The target is a secreted protein from Paracoccaceae.

Target sequence: MRIAALIALVASPALGADDRPLSAEAFAALTTGRTITYSSGGIYYGTEQYLPGRRVIWTFGDYCQEGRWDARDDMICFTYEDDEAPSCWIFRRRADGLAAWDDDDPEGEPLVSTYQSRAPMACGPEVGV

Starting nanobody, numbered sequentially along the chain: QVQLQESGGGLVQAGGSLRLSCAGSGRISDFLLVAWFRQAPGKEREFVSSILMKNGRTVYRDSVKGRFTIARDNAANAVYLQMNSLKPEDTAVYYCAARRLSEIDFYWGQGTQVTVSS

Here is the predicted structure of the unmutated complex.
């Protein structure tokens, strides 16, 4: 009987889900020291390394970009290189990772974390930075 | 299937300028990003610059910052690389590449030769 109830739990998208946007502190606790891969609709989107001091390194698979994040209202906003316009996302915790919605498309397909490690991104000096 | 074509390469003296163009058979604004790579003889292909098609954000390798400018022109269905203050070390075949949101791999053009003489 409990196995049948756990099958319904496996089918439940709400298991471990929290619909509240992550605070700056919660986001930092879940990300700092990790390299996290994000996908959209099951297809690789990009990879972000989270460093101490709210620093990040991002790639779409093309080149590594250095940046930082900050919290703004219910959003986590990323600024890369010398860009003046941040890219803002609503992050929520899921049972097996993170989900993020673009603030310009909050009802659209989210990014979903699909892999994470404590290893740095493979950005060589010639590719990188 | 979209095909990318580079143009604007050629021979130029050091300190000179060239403007490369990347055009596609389909709508280039539908890509997630468009990038320029280059490959000099005997060297590995290296990133030069990219532009995110949604919002126009640009990335440059350090050695070209301040000299090269990537720009999009959606009305002309093209992405450009303006190359100023060219140096002999910029001599390479330049490739346009583009990545769709739905794919991990890049579509590649055939390349255009840039030669900077001293």
């Amino acid at each position: 009987m409990r196995i049948a109830a756990l099958i319904a739990l496996v089918a439940s998208p709400a298991l471990g889900a929290d619909d509240r946007p992550l605070s700056a502190e919660a986001f930092a606790a879940l990300t700092t020291g990790r390299t996290i891969t994000y996908s959209s609709g099951g297809i690789y989107y990009g990879t972000e390394q989270y460093l101490p001091g709210r620093r990040v390194i991002w790639t779409f698979g093309d080149y590594c970009q250095e940046g930082r994040w900050d919290a703004r209202d219910d959003m986590i906003c990323f600024t890369y290189e010398d860009d003046e316009a941040p890219s803002c996302w609503i992050f929520r915790r899921r049972a097996d990772g993170l989900a993020a919605w673009d603030d310009d498309d909050p009802e659209g397909e989210p990014l979903v974390s699909t892999y994470q490690s404590r290893a740095p991104m493979a950005c060589g000096p010639e590719v990188g930075v | 299937q979209v095909q990318l074509q580079e143009s604007g390469g050629g021979l130029v003296q050091a300190g000179g300028s060239l403007r490369l163009s990347c055009a596609g058979s389909g709508r280039i604004s539908d890509f997630l990003l468009v990038a320029w790579f280059r490959q000099a003889p005997g060297k590995e292909r290296e990133f030069v610059s990219s532009i995110l098609m949604k919002n126009g954000r640009t990335v440059y390798r350090d050695s070209v910052k301040g000299r090269f400018t990537i720009a999009r022109d959606n009305a002309a269905n093209a992405v450009y690389l303006q190359m100023n203050s060219l140096k002999p070390e910029d001599t390479a075949v330049y490739y346009c590449a583009a990545r769709r949101l739905s794919e991990i791999d890049f579509y590649w053009g055939q390349g255009t030769q840039v030669t900077v003489s001293s």

All structures and binding outcomes here are computational predictions, and none has been measured.

## Step 1: Arg57 to Leu

Predicted binding by the Arg57 to Leu variant trails that of the running best, the starting design. Arg57, in the binder's CDR2 loop, lies against target Asp83, forms a salt bridge with it and hydrogen bonds to the backbone of target Ala85. Leucine can supply neither polar interaction, which probably explains the loss, although the variant cannot be placed reliably on the target. Arg57 stays.

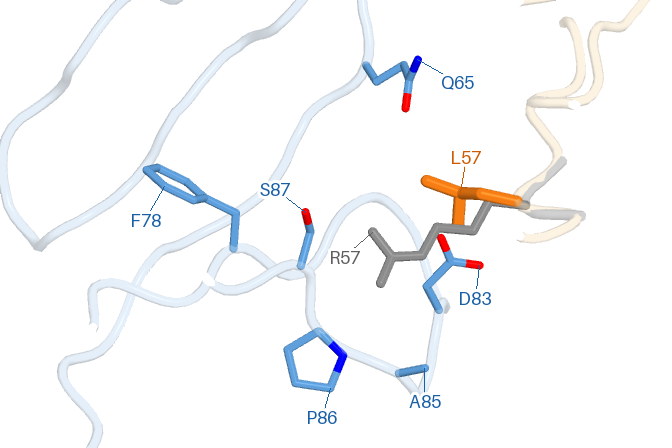
Arg57 to Leu, overlaid on the earlier pose, with the old side chain gray, the new one orange and target residues, including Asp83 and Ala85, blue. In every panel, a dashed line is a polar contact in that particular model; the text goes by what most predictions agree on, which may be fewer bonds.

## Step 2: Leu33 to Pro

With Leu33 to Pro, the binder is expected to hold the target less firmly. Leu33, in CDR1, rests against target Phe60 and Asp62. Proline has a shorter reach and restricts the backbone, so it may remove these contacts or distort the loop. The variant's pose is too uncertain to tell which, and leucine is retained.

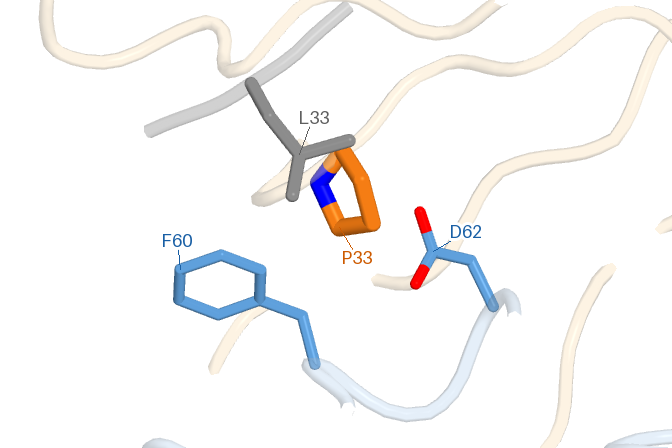
Leu33 to Pro beside target Phe60 and Asp62.

## Step 3: Asp105 to Ser and Phe106 to Leu

After Asp105 to Ser and Phe106 to Leu, both in CDR3, the modelled interface is plausibly less stable. Binder Asp105 has no persistent contact with the target, whereas Phe106 covers target Gly61 and Asp62. Losing a flat ring against this loop is a reasonable explanation, but the variant has no dependable pose and the two effects cannot be separated. Neither replacement is kept.

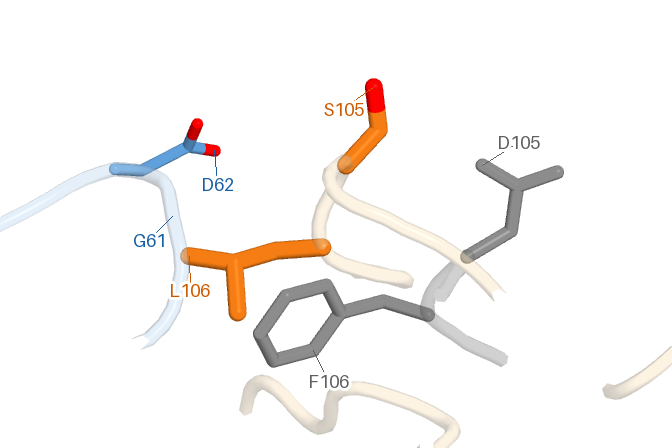
Asp105 to Ser and Phe106 to Leu, with target Gly61 and Asp62.

## Step 4: Thr58 to Lys and Ile104 to Glu

The computed verdict on Thr58 to Lys with Ile104 to Glu is improved binding. Position 58, in CDR2, makes no lasting target contact before or after. In CDR3, Glu104 lies against target Tyr44 as isoleucine did. Elsewhere, binder Leu32 gains contact with target Tyr45 and binder Lys54 forms a salt bridge with target Asp105, while binder Phe47 loses touch with target Asp62.

The benefit may therefore be indirect, and it cannot be assigned to either replacement alone. Both enter the running best.

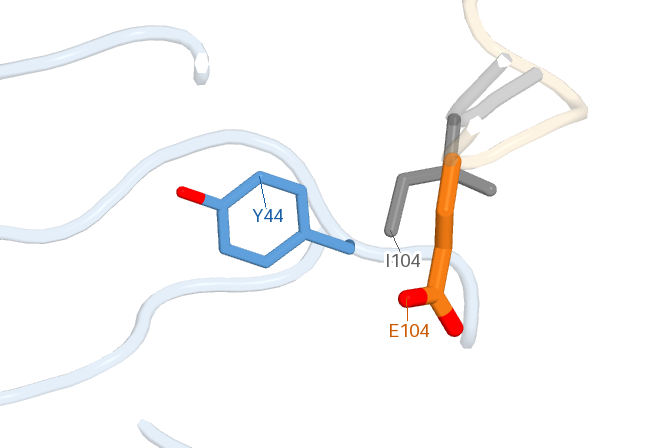
Ile104 to Glu beside target Tyr44.

## Step 5: Leu32 to Phe

In CDR1, Leu32 to Phe decreases the binder's predicted affinity. Both side chains touch target Tyr45 and Phe60, so the larger ring finds no new partner. The salt bridge from binder Lys54 to target Asp105 disappears, but so does a potentially repulsive approach of binder Asp62 to target Glu81. These opposing changes do not clearly explain the result. The running best is unchanged.

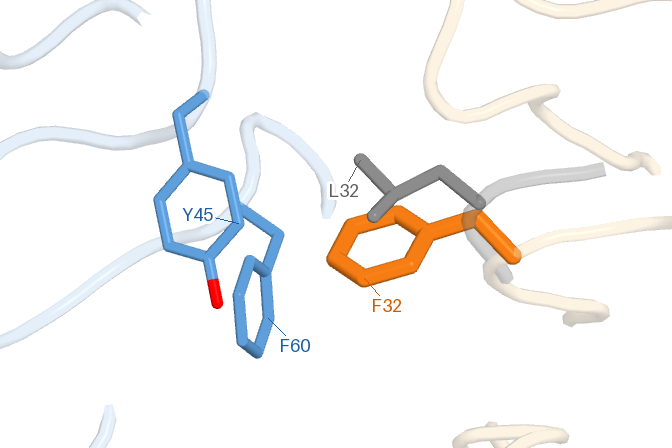
Leu32 to Phe beside target Tyr45 and Phe60.

## Step 6: Leu33 to Arg

Modelled binding by the Leu33 to Arg variant falls far behind that of the running best. Leucine provides a compact hydrophobic contact with target Phe60. No reliable pose emerges for arginine, but its length and charge may be hard to accommodate there. Together with the proline result, this suggests that the site suits a medium-sized aliphatic side chain, and Leu33 remains.

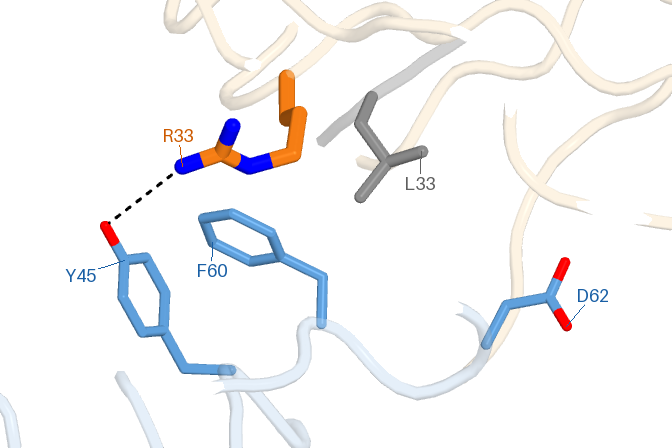
Leu33 to Arg among target Tyr45, Phe60 and Asp62.

## Step 7: Phe106 to Tyr

With Phe106 to Tyr, the binder is predicted to grip the target far more firmly. Phenylalanine lies against target Gly61 and Asp62. Tyrosine keeps the Asp62 contact and adds a hydrogen bond to that residue. The pose also shifts, bringing binder Phe47 back against target Asp62, binder Arg61 against target Tyr63, and binder Arg57 into a hydrogen bond with target Gln65.

Tyrosine preserves the ring while offering a hydroxyl, a good donor for a carboxylate. That bond and the accompanying shift probably account for the large gain. Tyr106 is carried forward.

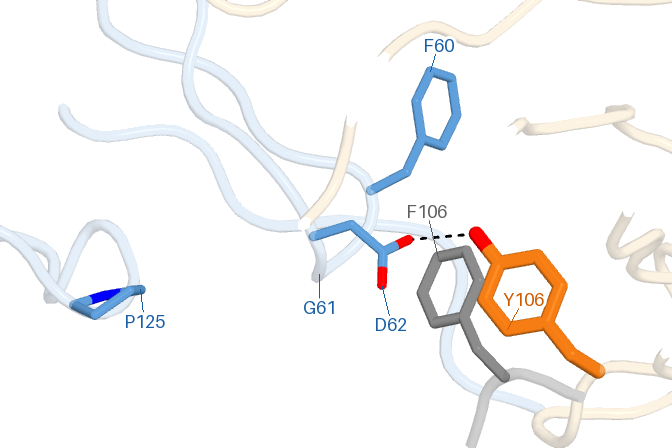
Phe106 to Tyr near target Phe60, Gly61, Asp62 and Pro125.

## Step 8: Arg99 to Gly

The predicted interface after Arg99 to Gly is plausibly much less stable. From CDR3, Arg99 hydrogen bonds to the backbone of target Tyr44, Tyr45 and Phe60, linking a strand and a loop. Glycine has no side chain to span this gap and may also loosen CDR3. The variant finds no well-defined position on the target and is set aside.

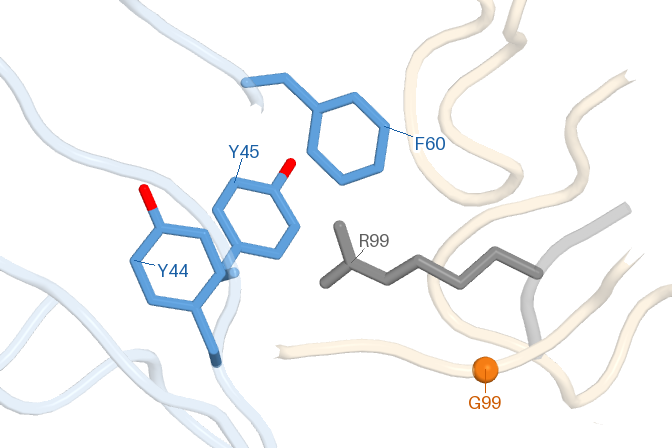
Arg99 to Gly with target Tyr44, Tyr45 and Phe60.

## Step 9: Arg99 to Gln and Glu104 to Gln

For Arg99 to Gln with Glu104 to Gln, the verdict is greatly reduced predicted binding. In the running best, Arg99 bonds to the target backbone and Glu104 leans on target Tyr44; the variant's contacts are uncertain. Glutamine can donate hydrogen bonds but lacks arginine's reach and charge. Step 8 makes position 99 the likelier cause, although position 104 may contribute. Both replacements are dropped.

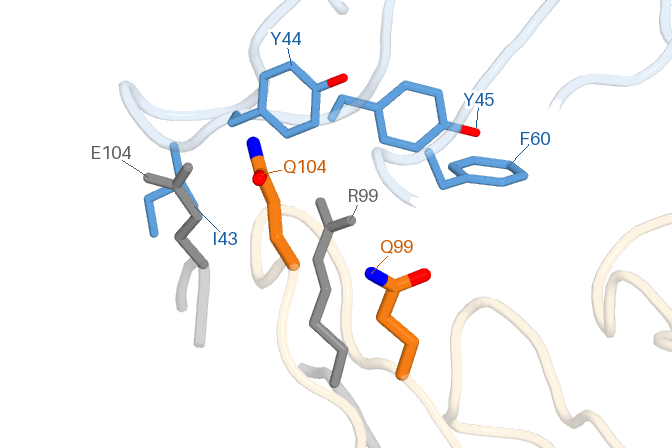
Arg99 to Gln and Glu104 to Gln near target Ile43, Tyr44, Tyr45 and Phe60.

## Step 10: Leu32 to Phe

Made in the current running best, Leu32 to Phe increases the binder's computed affinity. Leucine now touches only target Tyr45, whereas phenylalanine reaches Phe60 as well. In CDR2, Arg57 gains contact with target Phe60, Val59 meets target Tyr63, and Lys58 makes a backbone hydrogen bond to target Gln65. In exchange, Arg99 loses its bonds to target Tyr45 and Phe60, and binder Leu101 leaves target Ser40.

The same replacement is unfavorable in step 5, and the two backgrounds differ only at position 106. The pose adopted with Tyr106 may leave a space that the larger ring can fill, so a rejected replacement can be worth revisiting after a pose changes. Phe32 joins the running best.

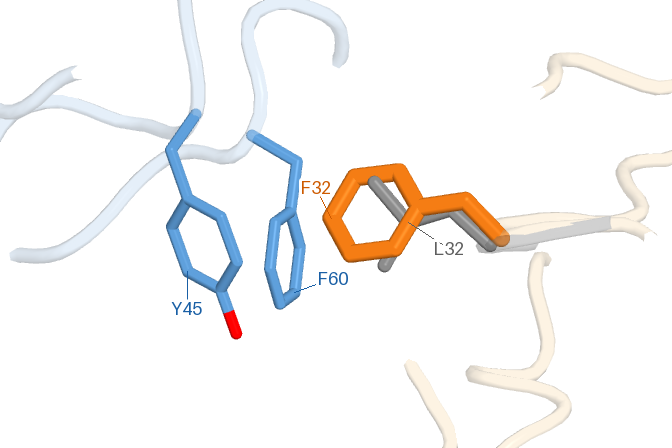
Leu32 to Phe with target Tyr45 and Phe60.

## Step 11: Val59 to Ile

Expected binding by the Val59 to Ile variant resembles that of the running best. This CDR2 residue keeps its contact with target Gln65 and trades target Tyr63 for Phe60. Binder Leu101 regains target Ser40, but binder Arg57 and Tyr60 no longer rest on target Phe60 and Asp82, respectively, and the Lys58 backbone bond is lost. The changes appear to balance, and Val59 stays.

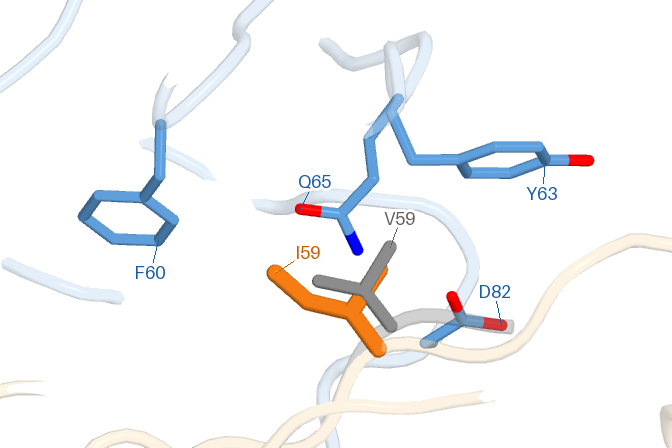
Val59 to Ile among target Phe60, Tyr63, Gln65 and Asp82.

## Step 12: Arg57 to Tyr and Arg99 to Tyr

With Arg57 to Tyr and Arg99 to Tyr, the binder's modelled hold on the target is far weaker. Arg57 now lies against target Phe60, Tyr80 and Asp83, with a hydrogen bond to Gln65 and a salt bridge to Asp83. Arg99 still bonds to the backbone of target Tyr44. Rigid, neutral rings are unlikely to reproduce these interactions, though there is no trustworthy pose to inspect and neither replacement is isolated. Both arginines remain.

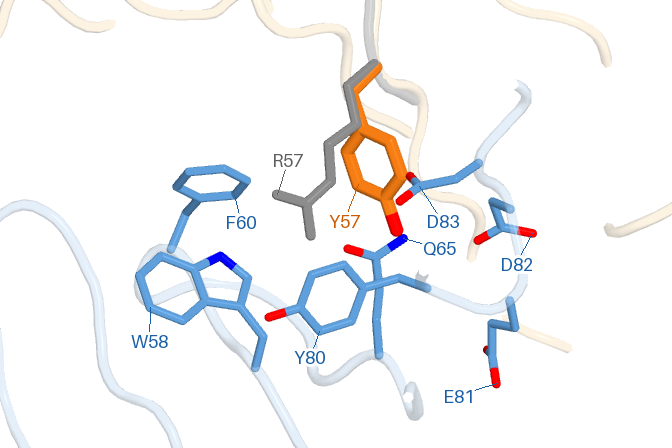
Arg57 to Tyr, overlaid on the earlier pose, near target Phe60, Gln65, Tyr80 and Asp83.

## Step 13: Arg57 to Leu

The computed interface after Arg57 to Leu is plausibly less stable, as in step 1. This time the new contacts can be examined. Leucine still touches target Phe60 but gives up the interactions with target Tyr80, Gln65 and Asp83. Binder Tyr60 also loses its backbone hydrogen bond to target Asp82. Although binder Asp62 no longer crowds the similarly charged target Glu81, this relief seems too small to offset the losses. Arg57 is retained.

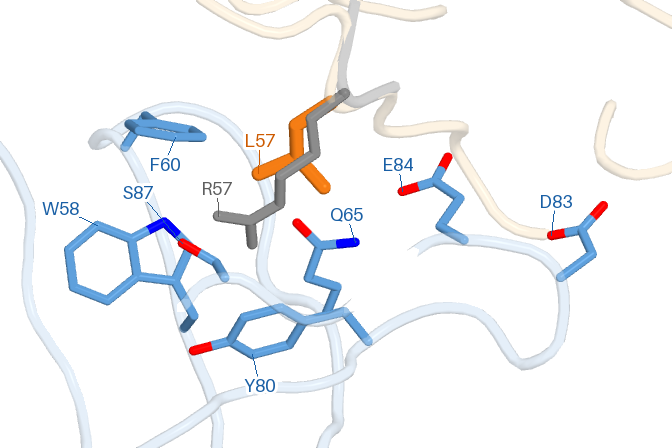
Arg57 to Leu near target Phe60, Gln65, Tyr80 and Asp83.

## Step 14: Arg99 to Leu

The prediction for Arg99 to Leu is sharply reduced binding. Leucine's side chain cannot replace the hydrogen bond to the backbone of target Tyr44, and the variant has no convincing pose. The loss is larger than that bond alone would suggest, so arginine's charge may also matter against this acidic target. The replacement is discarded.

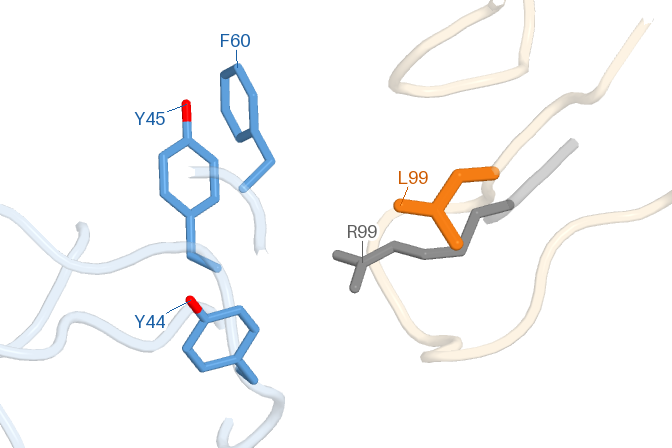
Arg99 to Leu with target Tyr44, Tyr45 and Phe60.

## Step 15: Arg57 to Tyr and Arg99 to Lys

Together, Arg57 to Tyr and Arg99 to Lys greatly decrease the binder's expected affinity. Tyrosine cannot form the salt bridge to target Asp83. Lysine keeps the charge at position 99 but lacks the guanidinium group, and may not preserve the bond to target Tyr44. With both positions changed and the pose unresolved, this step cannot show whether lysine alone would be tolerated. Neither replacement is adopted.

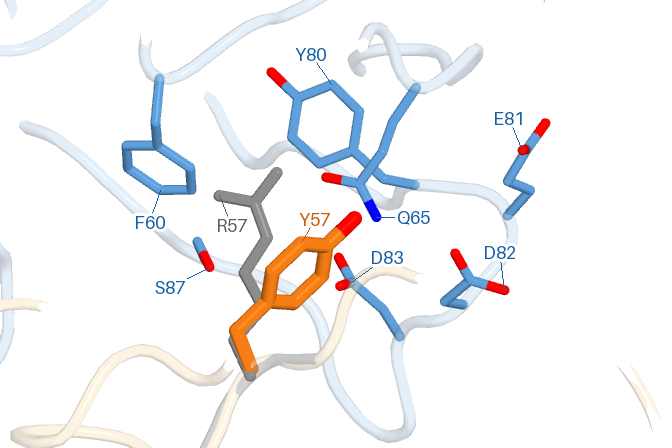
Arg57 to Tyr, overlaid on the earlier pose, among target Phe60, Gln65, Tyr80, Asp83 and Ser87.

## The resulting design

The overall best is the design from step 10. It carries Leu32 to Phe, Thr58 to Lys, Ile104 to Glu and Phe106 to Tyr, has a confidently modelled interface, and is predicted to bind far better than the start.

Final sequence: QVQLQESGGGLVQAGGSLRLSCAGSGRISDFFLVAWFRQAPGKEREFVSSILMKNGRKVYRDSVKGRFTIARDNAANAVYLQMNSLKPEDTAVYYCAARRLSEEDYYWGQGTQVTVSS

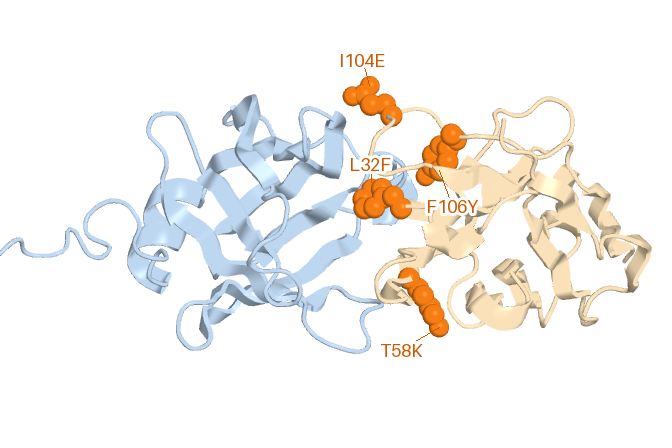
The final complex, with the target pale blue, the binder pale orange and the side chains that differ from the start as orange spheres.

The predictions favor a binder that covers the target's aromatic residues and offers hydrogen bond donors and positive charges to its acidic loops. The central positions are Arg99, bonding to the backbone of target Tyr44; Arg57, pairing with target Asp83 and Gln65; and Tyr106, bonding to target Asp62. Around target Tyr45 and Phe60, they favor leucine at binder position 33 and, once Tyr106 is present, phenylalanine at 32. Position 59 accepts valine or isoleucine, while Lys58 and Glu104 are supported only as a pair. The replacements to avoid, on these predictions, are proline or arginine at 33, leucine at 106 together with serine at 105, and those that remove Arg57 or, especially, Arg99.